The target is the ribonuclease P protein component from the Patescibacteria group.

Target sequence: MLPRVNRLNKQKDFEAVFSRGKLKQDSFLLVRGLPNTYEFSRFGFIVSTRVSKKAVARNRLRRQMSEIIRINLKRIKKGFDIVLAARAKLVGVSYKEMEDVLLGLLKNMNIYV

Starting minibinder sequence: HMPLIAVQMLYYTLKEMKGIDKLDVEDARELLEEIKDALKEIEKAKGNPEEINEKSGDPIYSAEVLEEYAKALKKNKKALEKLLASQ

The two are predicted to dock like this:
């Protein structure tokens, strides 16, 4: 599980990211990143019903994205609030493919080394 | 069904959207369905705010914030229904 300090958990924190965060996206993922004031980055993961009508599939996808972040946390820059939203095309891709897409997009945002 | 974080994201997506009245029919229908799902989740949350927040691990949403989202979603729902009726 992603450590609790690395989780976005307040409505106003999500609001700040949605309204002021820098957007990068492709056909698989949408990512918004916003500098924070902490010595660590925080992450939120969103999978809507438009991605899958099946709650089990949405929860699995959210857990997979969270696990990819947890494993690679040392290579992600500190001090950012980051929201990752799945797009429908992400359903059914392999874990390795999801990892490549997700980390590639973070690299394009200059927050992954 | 739909997490409240996704409702919040939809709210901000719609605020940034230009030309909602110019969407093609399929995009308009898909967006309308997402808005309907979001409005259902807001009504559920207003009825049981404490239970939903604890189990999901999602943020706590005040009734005032949820009403703000609902008002904006209803406005966009009406615009999309008008667009689809004109097709």

All structures and effects described here are computational predictions, evaluated at the binding interface, and none has been measured.

## Candidate 1: E33→A

E33, in the binder's helix 2, only grazes the target's R50. E33→A is predicted to be about neutral for binding relative to the starting design, which remains the running best. The alanine makes no lasting contact with the target, and the glutamate it replaces probably contributes little.

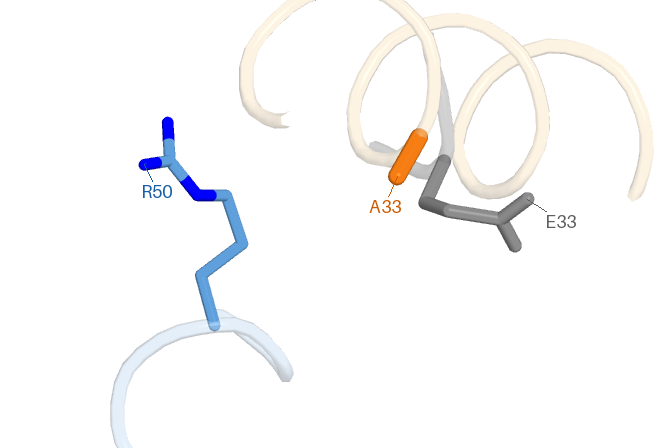
E33→A beside the target's R50, with the old side chain in gray, the new one in orange and target residues in blue. Dashes in these pictures mark polar contacts in a single prediction; the text follows the consensus of the predictions, so the two can differ.

## Candidate 2: Q8→R

Q8, in the binder's helix 1, hydrogen-bonds to the backbone of the target's Q11 and lies against its F18. Modeling suggests that with Q8→R the binder loses much of its affinity, and the substitution is dropped. The variant cannot be placed reliably on the target. A longer, charged arginine may be unable to reproduce glutamine's fit between a backbone group and an aromatic ring.

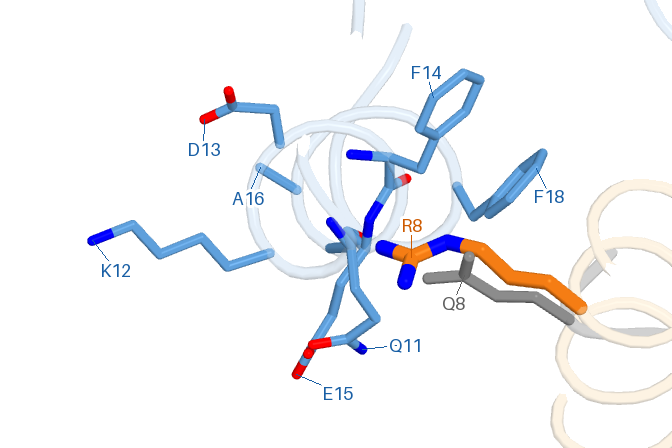
Q8→R near the target's Q11, F14, E15 and F18, with the variant laid onto the earlier design's pose.

## Candidate 3: A6→M

A6, also in helix 1, rests against the target's S48. The predicted verdict on A6→M is strongly detrimental, so alanine stays. No trustworthy binding pose emerges. The helix plausibly passes too close to the target here to admit a long side chain.

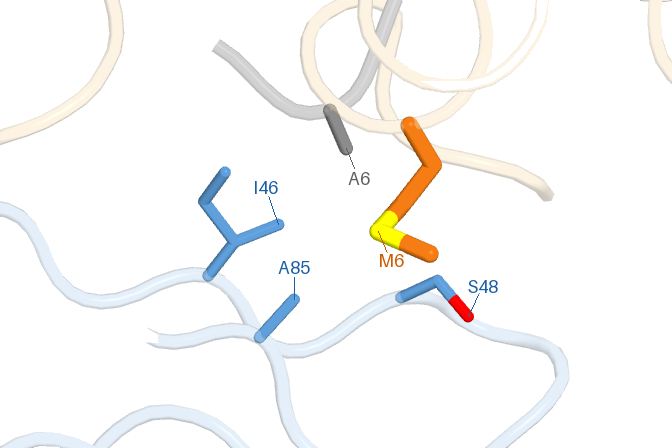
A6→M with the target's I46, S48 and A85.

## Candidate 4: E68→K

E68, in the binder's helix 4, has no consistent contact with the target. E68→K is predicted to benefit binding, and this candidate becomes the running best. The lysine just brushes the target's E15. So light a contact explains little, but putting a positive charge in place of a negative one near that glutamate may turn repulsion into weak attraction.

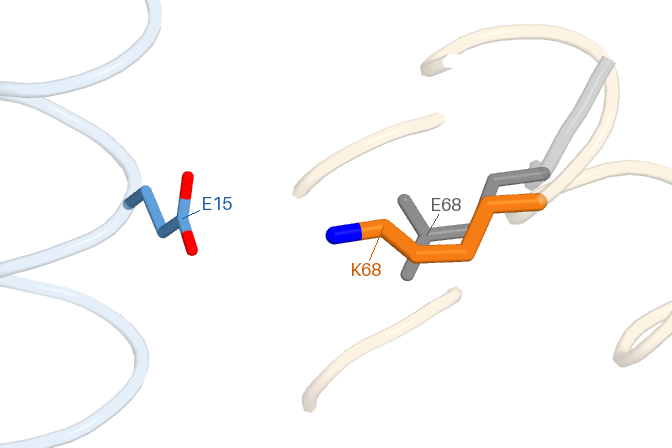
E68→K and the target's E15.

## Candidate 5: I5→L

In the running best, I5 of helix 1 sits against a hydrophobic patch formed by the target's F14, F18 and I46. Modeling suggests that the binder gains affinity with I5→L, which is carried forward alongside K68.

Leucine contacts F14 and I46, while the F18 contact drops out of this model, as does a salt bridge from the binder's E34 to the target's R50. The contacts therefore do not account for the gain. Leucine may fit the patch, or its own helix, more comfortably.

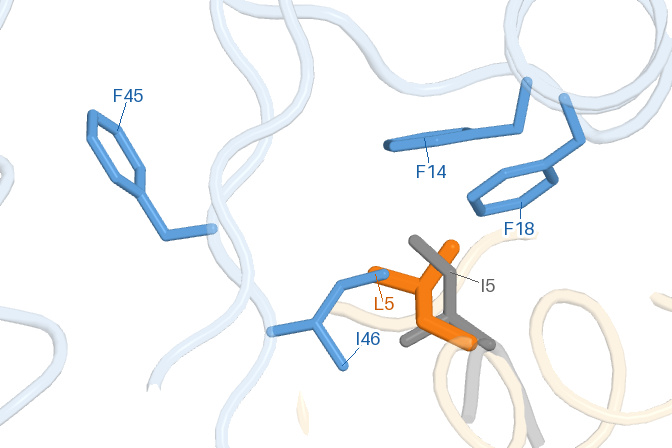
I5→L among the target's F14, F18, F45 and I46.

## Candidate 6: M17→F and N48→K

The binder's M17 and N48 both lie in loops, without stable contact with the target. The computed verdict on M17→F with N48→K is detrimental, and neither is kept. The new residues do not engage the target either, and the binder's E34 regains its salt bridge to the target's R50. The contacts leave the loss unexplained, and it cannot be assigned to either substitution.

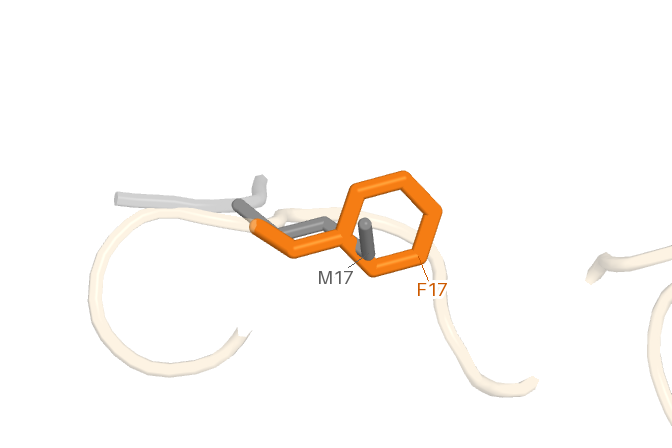
M17→F, with no target residue close enough to be drawn.

## Candidate 7: E30→Y

The binder's E30, in helix 2, forms a salt bridge and a backbone hydrogen bond with the target's R50 in the starting design, but only skims it in the running best. E30→Y is predicted to be highly detrimental to binding and is set aside.

The tyrosine finds no steady partner, and the binder shifts. Its H1 loses a backbone hydrogen bond to the target's R58, while its M2 and V65 leave the target's T49 and Q11, respectively. An acidic residue near R50 may help orient the binder even without close contact.

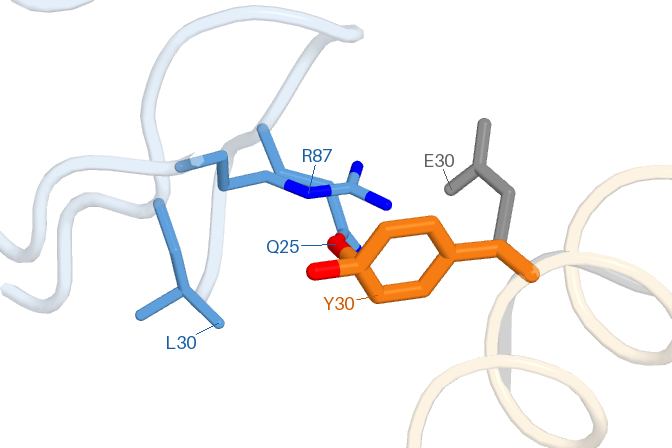
E30→Y with the target's Q25, L30 and R87, the old binder laid onto the new pose.

## Candidate 8: D27→E

D27, in the binder's helix 2, does not regularly touch the target. Modeling suggests that affinity is roughly retained with D27→E, and the running best stands. The glutamate also stays clear of the target, and the binder's Y12 loses contact with the target's S19 at no evident cost. Keeping the same charge away from the interface probably changes little.

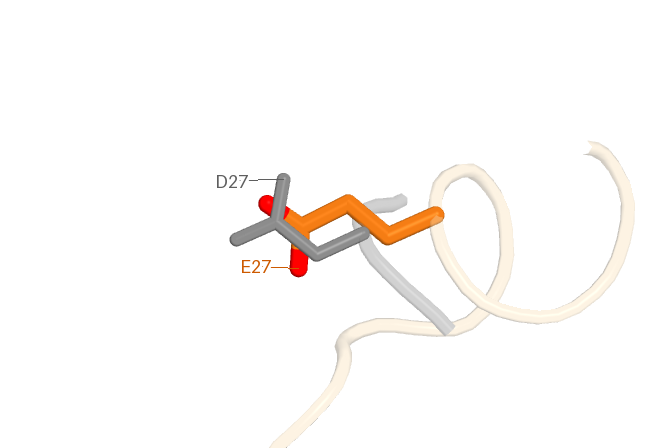
D27→E, with no target residue near enough to appear.

## Candidate 9: H1→E and M9→F

H1, at the binder's N-terminus, makes a backbone hydrogen bond with the target's R58. M9, in helix 1, nestles against the target's F18, I46 and A85. The predicted verdict on H1→E with M9→F is beneficial, and both join L5 and K68 in the running best.

E1 forms a salt bridge with R58 and a backbone hydrogen bond with the target's N59. F9 keeps methionine's partners and also reaches the target's L30. Elsewhere, the binder's E34 recovers its salt bridge to R50, while its M2, A6 and Y12 lose packing against the target's T49, S48 and E15, respectively.

An acid suits the target's arginine-rich helix, and a phenyl ring can cover more of the hydrophobic strand surface. Either or both could explain the gain, since neither is tested alone.

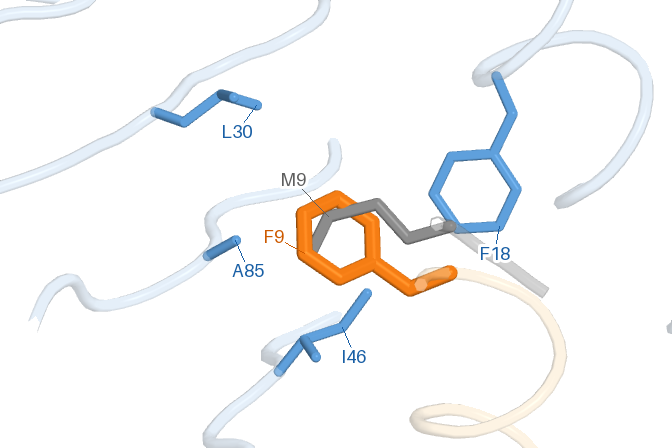
M9→F with the target's F18, L30, I46 and A85.

## Candidate 10: E34→Q

E34, in the binder's helix 2, now hydrogen-bonds to the target's S48, and both lies along R50 and forms a salt bridge with it. E34→Q is predicted to harm binding severely relative to the running best, so glutamate stays.

Glutamine still lies along R50 but makes neither polar interaction. The binder's V65 also leaves the target's Q11, and gains elsewhere, including a salt bridge from its E1 to the target's R62, do not compensate. Because glutamine is nearly the same size, the loss points to a role for the carboxylate.

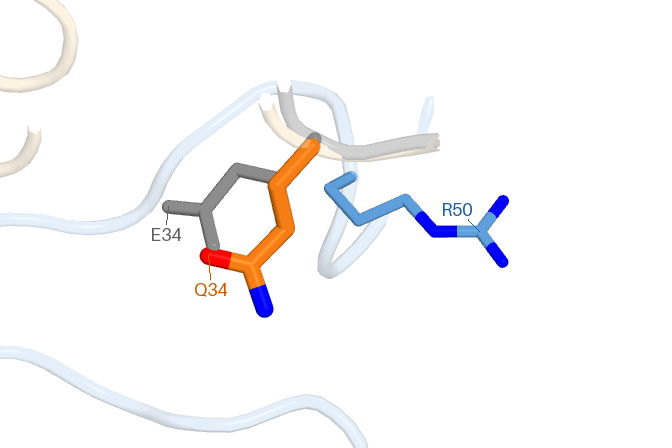
E34→Q beside the target's R50, with the old binder laid onto the new pose.

## Candidate 11: L5→V

In the running best, the binder's L5 touches the target's F14, F18 and I46. Modeling suggests that the binder keeps about the same affinity with L5→V, and leucine is retained.

Valine holds F14 and I46 but misses F18. The binder's M2 picks up contact with F14, and its Y12 with the target's S19, which may offset the smaller side chain. The patch seems to accept several aliphatic shapes.

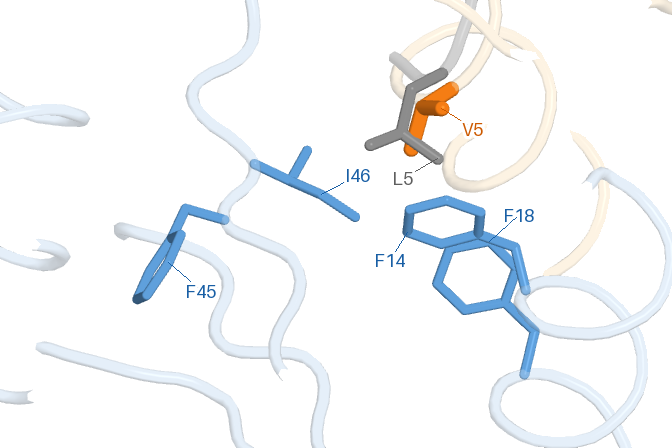
L5→V among the target's F14, F18, F45 and I46.

## Candidate 12: F9→R and P59→V

The binder's F9 covers the target's F18, L30, I46 and A85. Its P59, in a loop, fits against the target's N9, K10, Q11 and F14. The computed verdict on F9→R with P59→V is strongly detrimental, and both are discarded.

Arginine loses L30, and valine loses K10 and F14. The binder's D37 gains a salt bridge to the target's K53, but the one from E34 to R50 disappears. A charge on a hydrophobic surface and the loss of proline's rigid ring are both plausible costs, which this pair cannot separate.

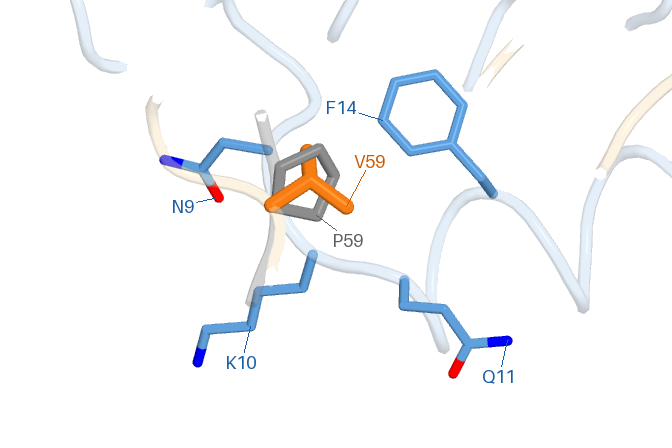
P59→V with the target's N9, K10, Q11 and F14.

## Candidate 13: A6→F and E34→L

The binder's A6 now only grazes the target's I46, while its E34 engages the target's S48 and R50. Together, A6→F and E34→L are predicted to be highly detrimental to binding, and neither is carried forward.

Phenylalanine presses against I46 and S48, and leucine keeps only packing against R50. The pose moves, breaking the binder's Q8 hydrogen bond to the target's Q11 backbone and pulling P59 off the target's N9 and K10. Either substitution could be responsible, since added bulk at position 6 and loss of the acid at 34 each fare badly in earlier candidates.

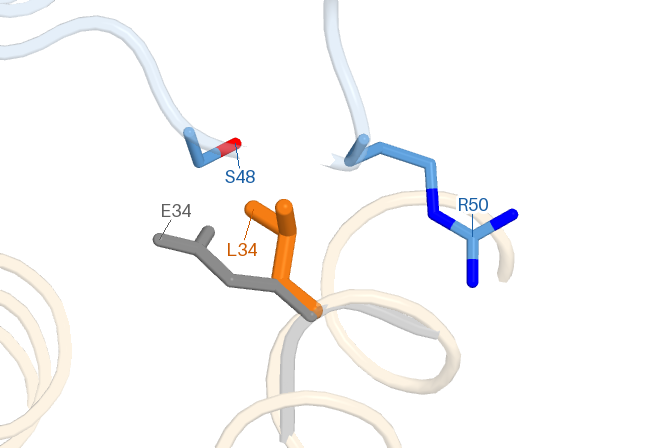
E34→L with the target's S48 and R50, the old binder laid onto the new pose.

## Candidate 14: E34→D

This substitution shortens the binder's E34, the partner of the target's S48 and R50, while keeping its charge. Modeling suggests a large loss of affinity with E34→D, and the running best is unchanged.

Aspartate preserves the packing and salt bridge with R50 but lacks the hydrogen bond to S48, so charge alone appears insufficient. Every replacement tried here loses that hydrogen bond, suggesting that glutamate's reach matters along with its carboxylate. Aspartate is also generally less suited to helices.

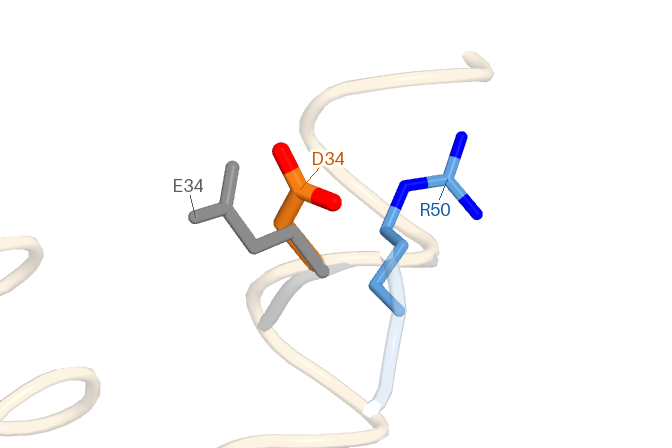
E34→D beside the target's R50, with the old binder laid onto the new pose.

## Candidate 15: I20→L

I20 lies in a binder loop and makes no persistent target contact. The predicted verdict on I20→L is inconsequential, so isoleucine stays. Leucine does not engage the target either, consistent with a mild change outside the interface. A salt bridge appears between the binder's E30 and the target's R50 without evident benefit.

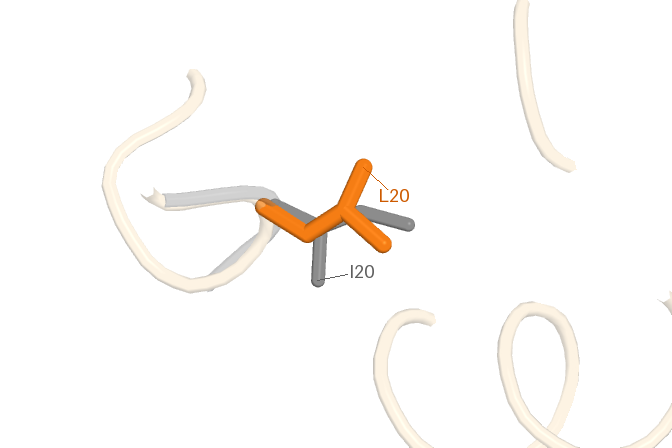
I20→L, with no target residue close enough to show.

## Candidate 16: Y61→H

The binder's Y61, in the loop with P59, leans on the target's Q11. Y61→H is predicted to impair binding greatly and is dropped.

Histidine keeps that contact and adds a hydrogen bond to Q11, but the binder shifts. Its Q8 loses the hydrogen bond to the Q11 backbone, its E34 loses the salt bridge to the target's R50, and its P59 leaves the target's N9. Tyrosine's larger ring may support the overall pose in a way the new hydrogen bond cannot replace.

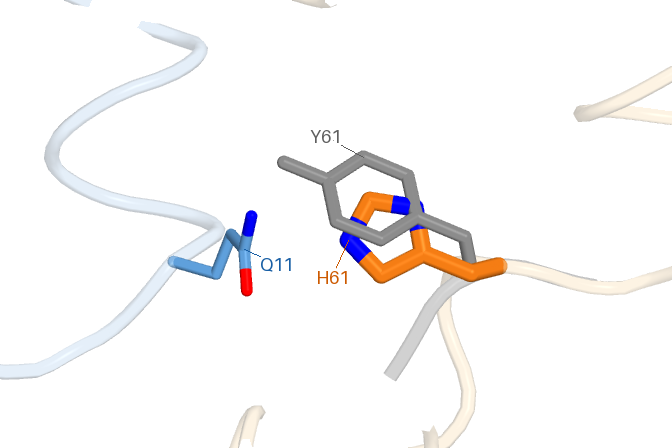
Y61→H at the target's Q11, with the old binder laid onto the new pose.

## Candidate 17: L5→D and Y61→Q

The binder's L5 occupies the target's F14, F18 and I46 patch, and its Y61 rests on the target's Q11. Modeling suggests that affinity falls sharply with L5→D and Y61→Q, and neither is kept.

The variant has no reliable placement on the target. Burying an aspartate among hydrophobic residues is likely to be costly, but replacing Y61 alone is already predicted to be damaging, so the blame cannot be divided.

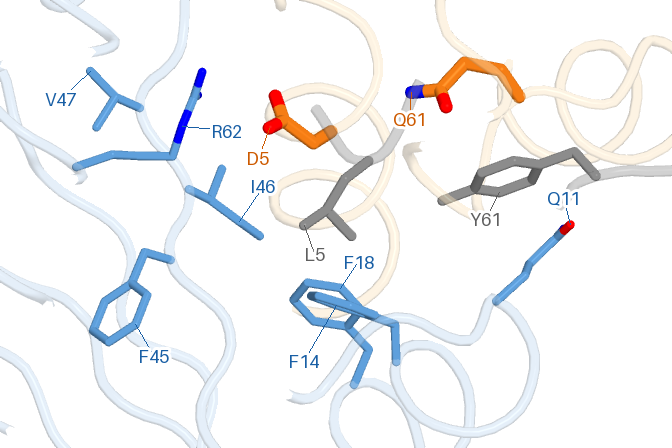
L5→D and Y61→Q with nearby target residues, including Q11, F14, F18 and I46.

## Candidate 18: E30→L

The binder's E30 makes only glancing contact with the target's R50. The computed verdict on E30→L is strongly detrimental, and glutamate stays.

Leucine brushes R50 too, so the local contacts do not explain the loss. Farther away, the binder's E1 loses its salt bridge to the target's R58, and its P59 leaves the target's N9 and K10. Both uncharged replacements at position 30 disturb distant contacts, which fits an electrostatic role in positioning the binder.

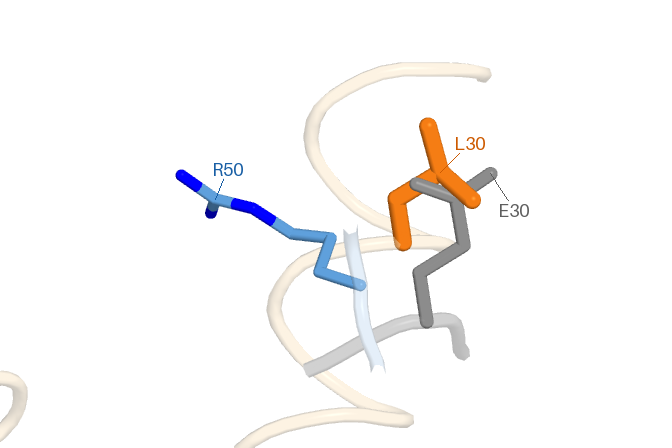
E30→L beside the target's R50.

## The resulting design

The best design overall is candidate 9, which carries H1→E, I5→L, M9→F and E68→K. It is predicted to bind far better than the starting design, and its interface is modeled with confidence.

Final sequence: EMPLLAVQFLYYTLKEMKGIDKLDVEDARELLEEIKDALKEIEKAKGNPEEINEKSGDPIYSAEVLEKYAKALKKNKKALEKLLASQ

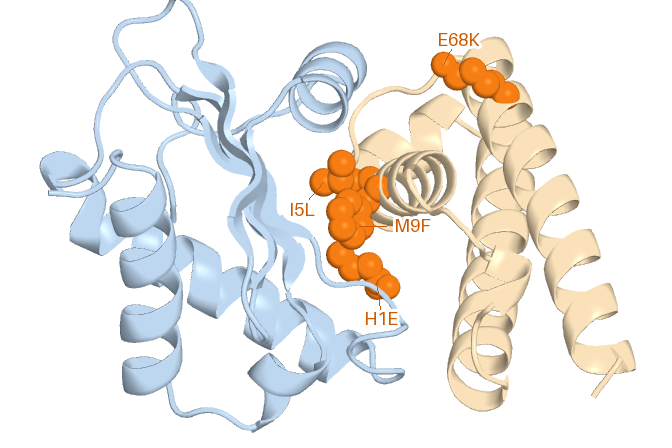
The final complex, with the target in pale blue, the binder in pale orange and side chains that differ from the start as orange spheres.

## What this target wants

The predictions favor a binder helix that lays hydrophobic side chains on the target's F14, F18, L30, I46 and A85. Binder position 5 takes leucine or valine about equally, and position 9 accommodates phenylalanine, although its benefit appears only together with E1. Position 6 does best kept small. Charged substitutions at 5 and 9 occur only in poorly performing pairs, so avoiding them is a chemically reasonable precaution.

Around the target's Q11, the predictions favor keeping the binder's Q8 for its backbone hydrogen bond and Y61 for its aromatic packing, with P59 against the neighboring N9, K10 and F14. The binder's V65 and Y69 also contact Q11, its Y12 hydrogen-bonds to the target's E15, and its E16 pairs with the target's R32, but these four are untested. Lysine is preferred over glutamate at binder position 68, near E15.

Facing the target's basic surface, the models favor glutamates: E34 to span S48 and R50, E30 near R50, and probably E1 at R58. They argue against shortening or neutralizing E34, putting hydrophobic residues at 30, lengthening Q8 to arginine, and trading Y61's ring for a new hydrogen bond that comes with a shifted pose. The mild substitutions tried at binder positions 20, 27 and 33 are predicted to make little difference.